The target was a DUF4351 domain-containing protein from Cyanophyceae.

Target sequence: MSSLYFQAELSTILPQQQEGVMEIVTSWMEQGMRQATVSLVQRLLNRRCGGISPELDLAVQQLSTPQLEELSEALLDFTSEADLVAWLNERTEG

Starting minibinder: MSREELEREARKVLRRILRMIREEPDAENSPRIREMMSLYNYLIYLIENGKLRLASAALEVIKEI

Computed backbone of the complex, before any changes:
């Protein structure tokens, strides 16, 4: 399904531009799902909690990919940085 | 948002990203455009796996970049 969208939109571009666009996009495909997940989590935390301390940001970046995916769903209900602290503490044995 | 609405909005986001790649000088070295494309790919993954609440949130994030 996602490849169908990409090919459909690519086909609307002038033929001489298509190869260049494709080259750029394929060079970016080396980044894995982790990078996208980290980016989304950071931006959502900024929106929902008004930003987070650098210390907490570093802790988030050190989470495993499964933990980041779990956090991305949990943070939809966060309203403050304290919610992130509580969530992280549940996983560190405190 | 319904899955169908999310798919339509995701397609609009892709069109915007592809336009930015064409129009900006040195787009291949733009961390901003690269991030937008990476988040778009994740958005598609979320929609395909039925994570529609998170997909809706991701869509709003991308639109603000």
């Amino acid at each position: 399904m996602s490849s169908l969208y990409f090919q459909a939109e690519l086909s609307t571009i002038l033929p001489q531009q298509q190869e260049g666009v494709m080259e750029i996009v394929t060079s970016w495909m080396e980044q894995g799902m982790r990078q996208a997940t980290v980016s989304l989590v950071q931006r959502l935390l900024n929106r929902r909690c008004g930003g987070i301390s650098p210390e907490l940001d570093l802790a988030v970046q050190q989470l495993s990919t499964p933990q980041l995916e779990e956090l991305s769903e949990a943070l939809l209900d966060f309203t403050s940085e304290a919610d992130l602290v509580a969530w992280l503490n549940e996983r560190t044995e405190g | 948002m319904s899955r169908e609405e999310l798919e339509r909005e995701a397609r609009k986001v892709l069109r915007r990203i592809l336009r930015m790649i064409r129009e900006e000088p040195d787009a291949e070295n733009s961390p901003r455009i690269r991030e937008m494309m990476s988040l778009y790919n994740y958005l598609i993954y979320l929609i395909e796996n039925g994570k529609l609440r998170l997909a809706s949130a991701a869509l709003e994030v991308i639109k603000e970049i």

Nothing was measured in the lab; every structure and every outcome came from computational prediction.

Round 1 made the edit Val61→Tyr in the binder's third helix, where the valine sat against the target's Leu40, Arg43 and Leu44. Next to the starting design, which served as the reference, the variant was predicted to bind far worse. It could not be placed on the target with confidence, probably because the ring needed more room than the site offered.

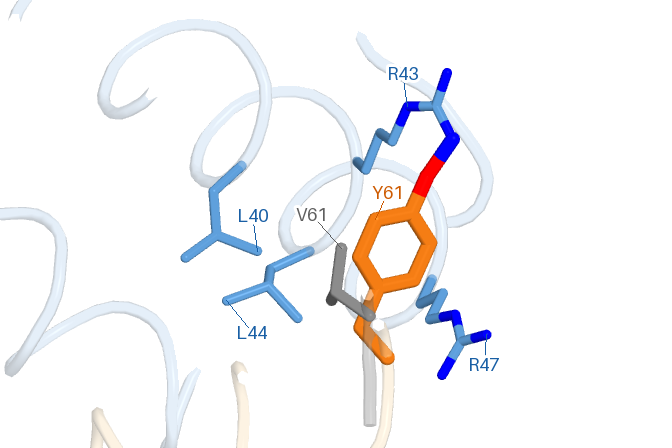
Val61→Tyr, with the old side chain in gray, the new one in orange, and target residues Leu40, Arg43, Leu44 and Arg47 in blue. Here and below, any dashes link polar atoms that lie close in one sampled model; the text counts only contacts that most of the models share.

Round 2 tried Ala58→Arg, a turn earlier in that helix, where the alanine touched target Leu40. The edit sharply lowered predicted affinity and left the binding arrangement uncertain. A long, charged side chain presumably fitted badly where a methyl group had met a hydrophobic surface.

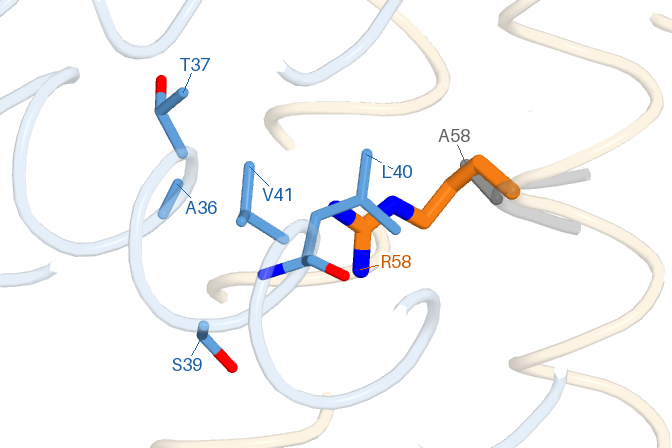
Ala58→Arg, overlaid on the earlier design's pose, near target Ala36, Thr37, Ser39, Leu40 and Val41.

Round 3 made Arg22→Val in the first helix, where the arginine lay across target Ile13, Gln17 and Val21. With this edit, the target was expected to find the binder a tighter partner, and the variant became the reference. The valine touched only Ile13, suggesting that a compact hydrophobic group suited this largely nonpolar patch better than a flexible, charged one.

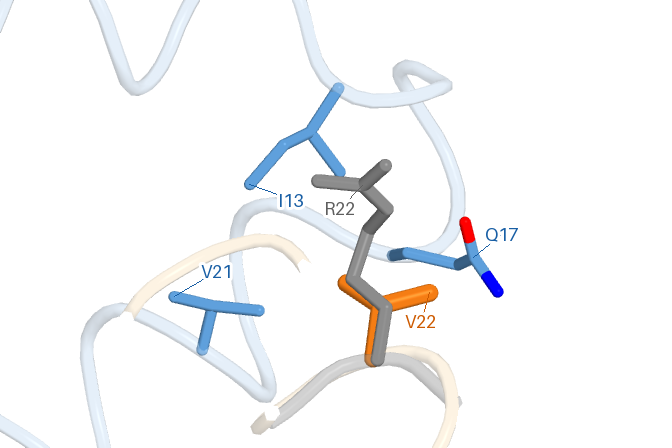
Arg22→Val beside target Ile13, Gln17 and Val21.

Round 4 tested Arg34→Leu in the second helix, where the arginine rested on target Trp28 and hydrogen-bonded to Gln31. I read the prediction as a loss for binding. Leucine kept the Trp28 contact but could not make the hydrogen bond, a likely source of the penalty. Elsewhere, the binder's Leu39, Tyr42 and Leu54 also gave up some packing.

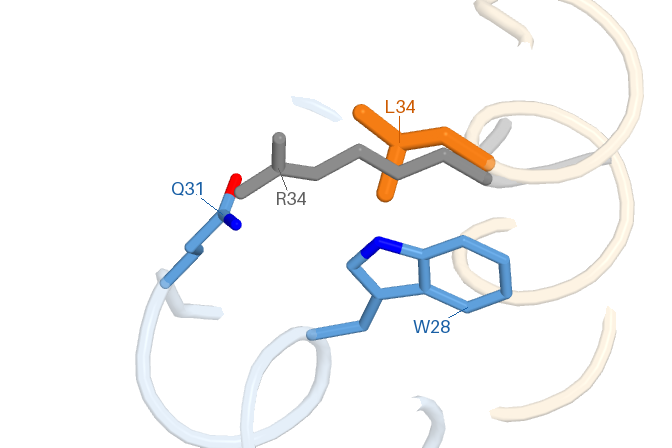
Arg34→Leu with target Trp28 and Gln31.

Round 5 introduced Ile44→Ser, further along the second helix, where the reference's isoleucine had no consistent contact with the target. Predicted binding improved, and Ser44 joined Val22 in the reference. The serine nestled against target Ser3 and Leu4 and hydrogen-bonded to the Leu4 backbone. Around it, binder Tyr40 bonded to the same backbone, Asn41 bonded to target Ser3, and Ile47 met target Leu4, although binder Leu39 parted from target Ser39. The smaller, polar side chain apparently let the target's N-terminal loop settle along the helix.

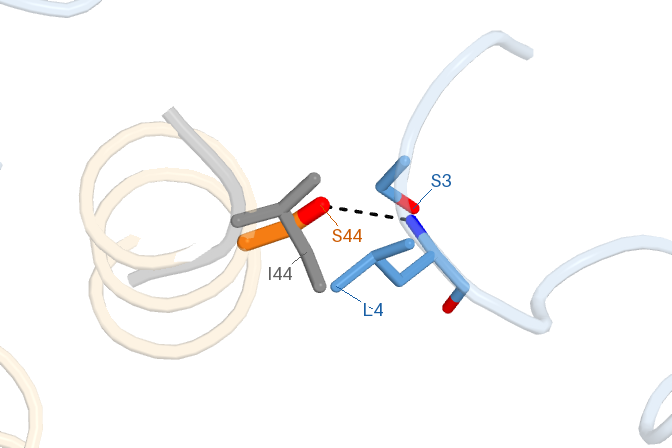
Ile44→Ser beside target Ser3 and Leu4.

Round 6 made Arg53→Trp in the third helix. The arginine leaned on target Leu76, hydrogen-bonded to its backbone and formed a salt bridge with Asp77. Compared with the reference, the variant was modelled to bind far worse. Tryptophan only grazed Leu76, and new packing between binder Tyr40 and target Ser3 seemingly could not make up for the lost polar interactions.

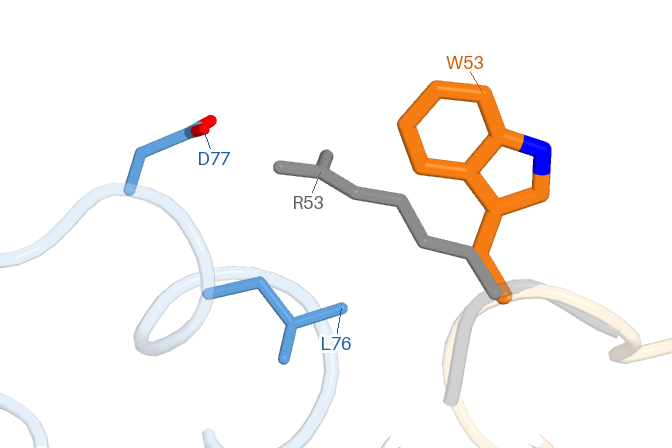
Arg53→Trp with target Leu76 and Asp77.

Round 7 tried Leu14→Val in the first helix, where the leucine fitted among target Tyr5, Phe6 and Glu9. The edit cut computed affinity steeply. Valine kept those neighbours, and some packing appeared elsewhere, but binder Tyr40 and Asn41 lost their hydrogen bonds to the target's N-terminal loop, and Ser44 left target Ser3. Leucine's reach may have helped position that loop.

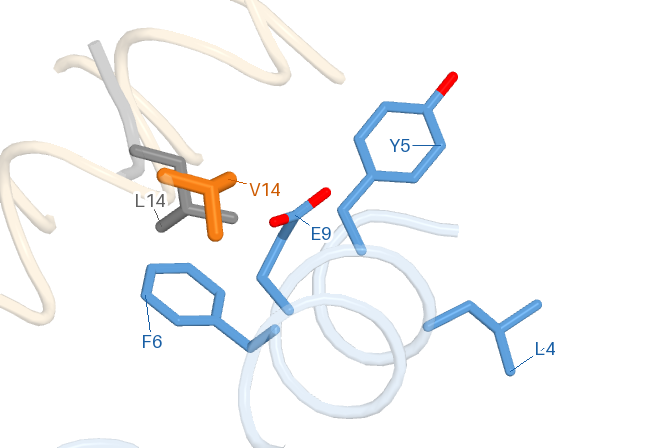
Leu14→Val among target Leu4, Tyr5, Phe6 and Glu9.

Round 8 tested Glu7→Tyr early in the first helix, where the glutamate lay against target Tyr5. The target was predicted to find this an essentially unchanged partner, so the reference stood. Tyrosine reached target Leu4 as well as Tyr5, and binder Val61 met target Arg47, but binder Glu48 came off Leu4. The gains and the loss perhaps cancelled.

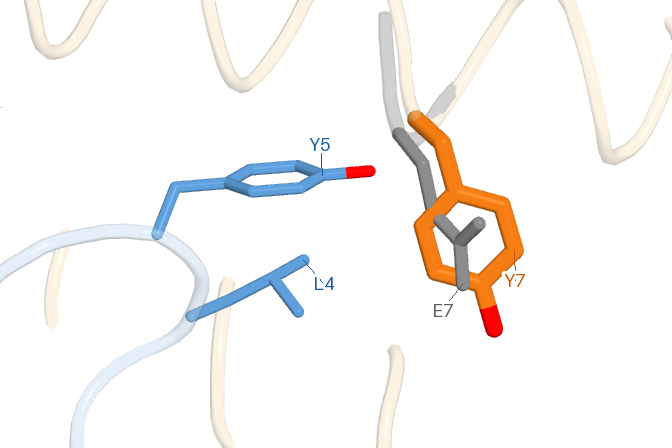
Glu7→Tyr beside target Leu4 and Tyr5.

Round 9 made Leu18→Phe in the first helix, where the leucine contacted target Phe6, Glu9 and Ile13. To my eye, the prediction showed a large loss for binding. The ring kept those partners and added target Leu10 and Val21, while binder Leu14 slipped off target Tyr5. Despite touching more of the target, the extra bulk may have disturbed the neighbouring fit.

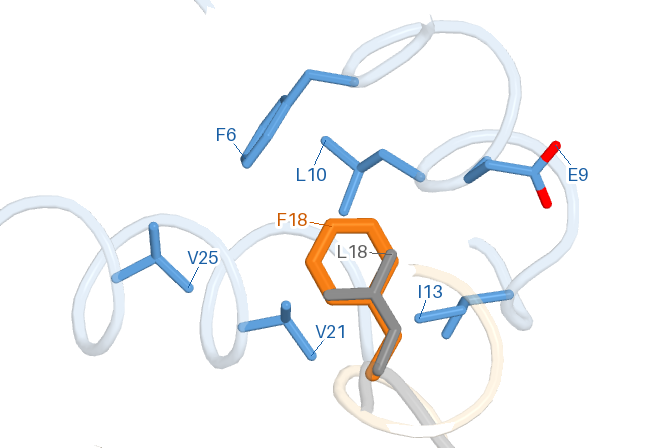
Leu18→Phe among target Phe6, Glu9, Leu10, Ile13, Val21 and Val25.

Round 10 tried Leu14→Phe, replacing the leucine that met target Tyr5, Phe6 and Glu9. Modelled binding worsened. Phenylalanine retained Phe6 and Glu9, but neither it nor binder Glu7 touched Tyr5, and binder Tyr40 lost its bond to the target's Leu4 backbone. Since both a smaller and a larger residue broke that bond, leucine's particular shape seemed to matter.

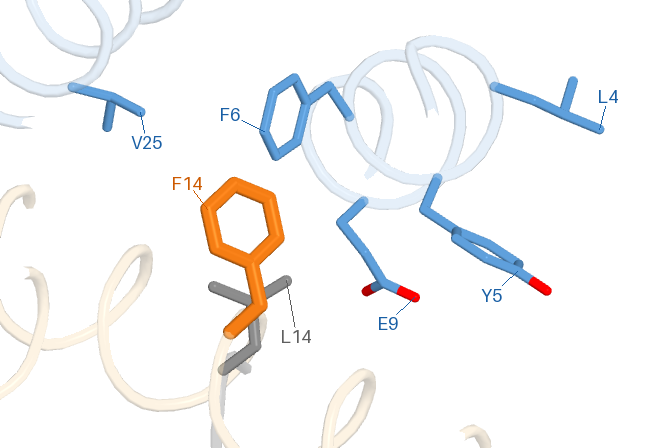
Leu14→Phe with target Leu4, Tyr5, Phe6, Glu9 and Val25.

Round 11 introduced Ser38→Tyr in the second helix, where the serine just brushed target Ala36. Set beside the reference, the variant was predicted to bind far worse. Tyrosine pressed against target Trp28, Gly32, Gln35 and Ala36. Those contacts did not explain the drop, though crowding against the target helix was a possibility.

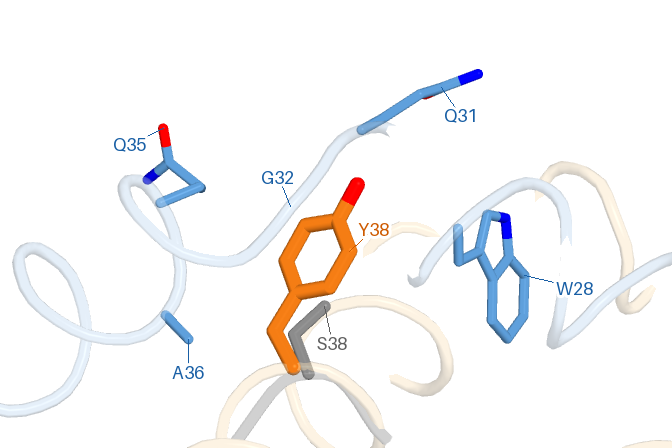
Ser38→Tyr near target Trp28, Gln31, Gly32, Gln35 and Ala36.

Round 12 made Glu7→Val, at the glutamate resting on target Tyr5. Its effect was to lower predicted affinity. Valine still touched Tyr5, and binder Val22 picked up target Gln17, but binder Leu14 lost its hold on Tyr5. A short, β-branched residue may have supported this corner less well than glutamate or tyrosine.

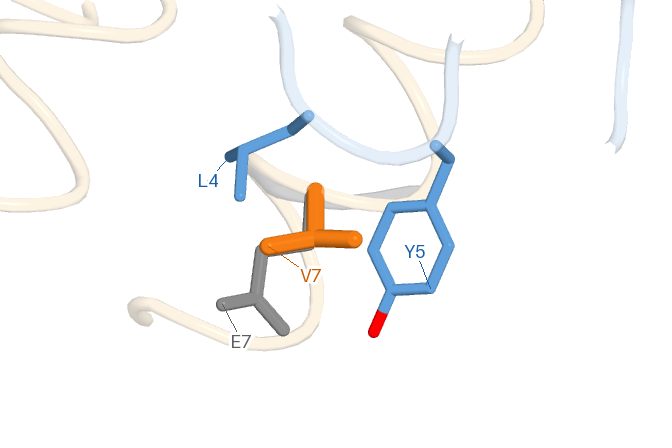
Glu7→Val beside target Leu4 and Tyr5.

Round 13 tested Arg11→Trp in the first helix, where the arginine lay along target Tyr5 and Glu9 and made a salt bridge with the latter. With this edit, the target was expected to find the binder a much looser partner. Tryptophan kept both neighbours and hydrogen-bonded to Glu9, but the charge pairing was gone, as were the bonds from binder Tyr40 and Ser44 to the target's Leu4 backbone. Either loss could have contributed.

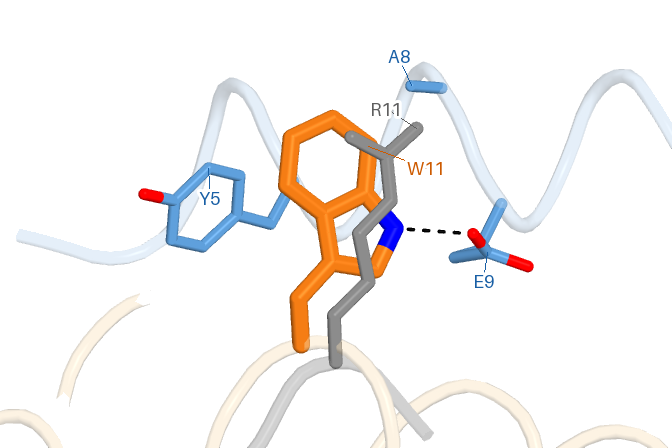
Arg11→Trp with target Tyr5, Ala8 and Glu9.

Round 14 tried Arg53→Met, at the arginine that engaged target Leu76 and Asp77. I took the computed result as a loss for binding. Methionine scarcely reached Leu76 and made neither the backbone hydrogen bond nor the salt bridge. Together with the tryptophan result, this suggested that the site needed arginine's charged, hydrogen-bonding tip.

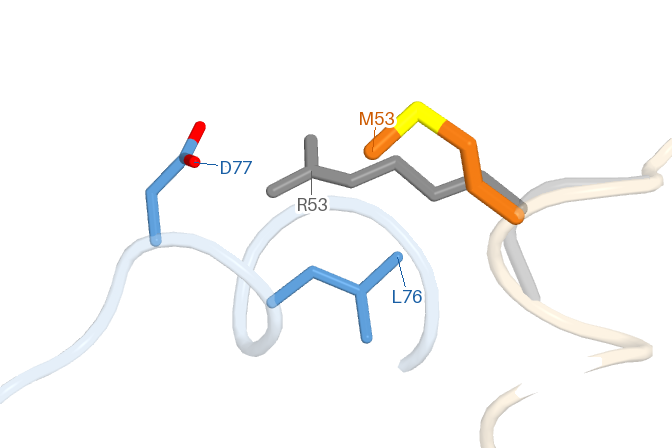
Arg53→Met beside target Leu76 and Asp77.

Round 15 made Val61→Ile, where the valine sat among target Leu40, Arg43 and Leu44. Predicted binding held about level, and the reference kept its valine. Isoleucine met the same residues, so the site appeared to tolerate an extra carbon without rewarding it.

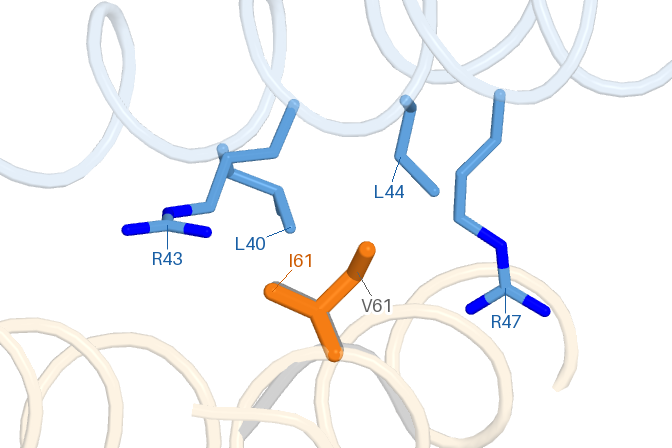
Val61→Ile among target Leu40, Arg43, Leu44 and Arg47.

Round 16 tested Arg34→Met, replacing the arginine that lay on target Trp28 and bonded to Gln31. Relative to the reference, the variant was predicted to bind worse. Like leucine, methionine kept Trp28 and lost Gln31, while binder Met37 gained contact with target Phe6. The missing hydrogen bond again looked the likeliest cause.

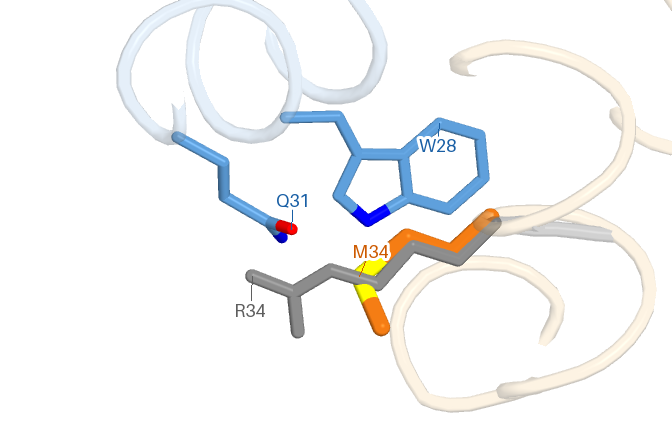
Arg34→Met with target Trp28 and Gln31.

The best design overall carried Arg22→Val and Ile44→Ser. It was predicted to bind far better than the starting design, and its interface was modelled with confidence.

Final sequence: MSREELEREARKVLRRILRMIVEEPDAENSPRIREMMSLYNYLSYLIENGKLRLASAALEVIKEI

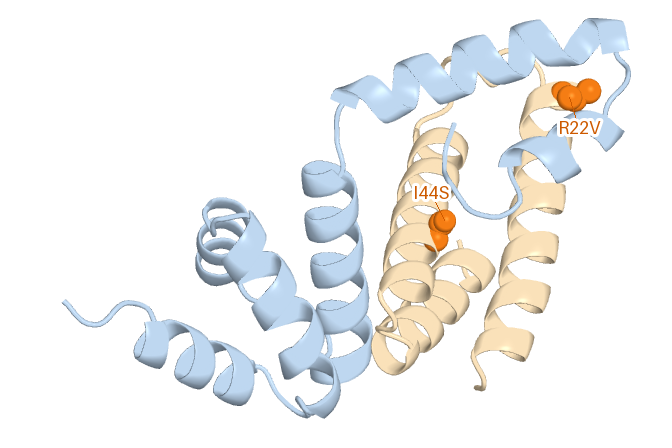
The whole final complex, with the target in pale blue, the binder in pale orange, and the Val22 and Ser44 side chains as orange spheres.

Taken together, the predictions favored a binder that combined closely fitted aliphatic side chains with well-placed arginines. On the binder's first helix, that meant Leu14 and Leu18 against the target surface formed by Tyr5, Phe6, Glu9 and Ile13, a compact Val22 on Ile13, and Arg11 paired with Glu9. Binder position 7 accepted glutamate or tyrosine more readily than valine.

On the second helix, they favored Arg34 reaching target Trp28 and Gln31, a small serine at position 38, and another at 44. Ser44 worked with binder Tyr40 and Asn41 to hydrogen-bond the target's N-terminal loop, an arrangement that was sensitive to edits at binder positions 11 and 14. On the third helix, they favored Arg53 on target Leu76 and Asp77, with Ala58 and either valine or isoleucine at 61 over target Leu40.

The predictions argued against putting bulky residues at binder positions 18, 38, 58 or 61, resizing Leu14 in either direction, or trading the arginines at 11, 34 and 53 for hydrophobic side chains. Extra contact alone was a poor guide, and both predicted gains came from making a side chain smaller.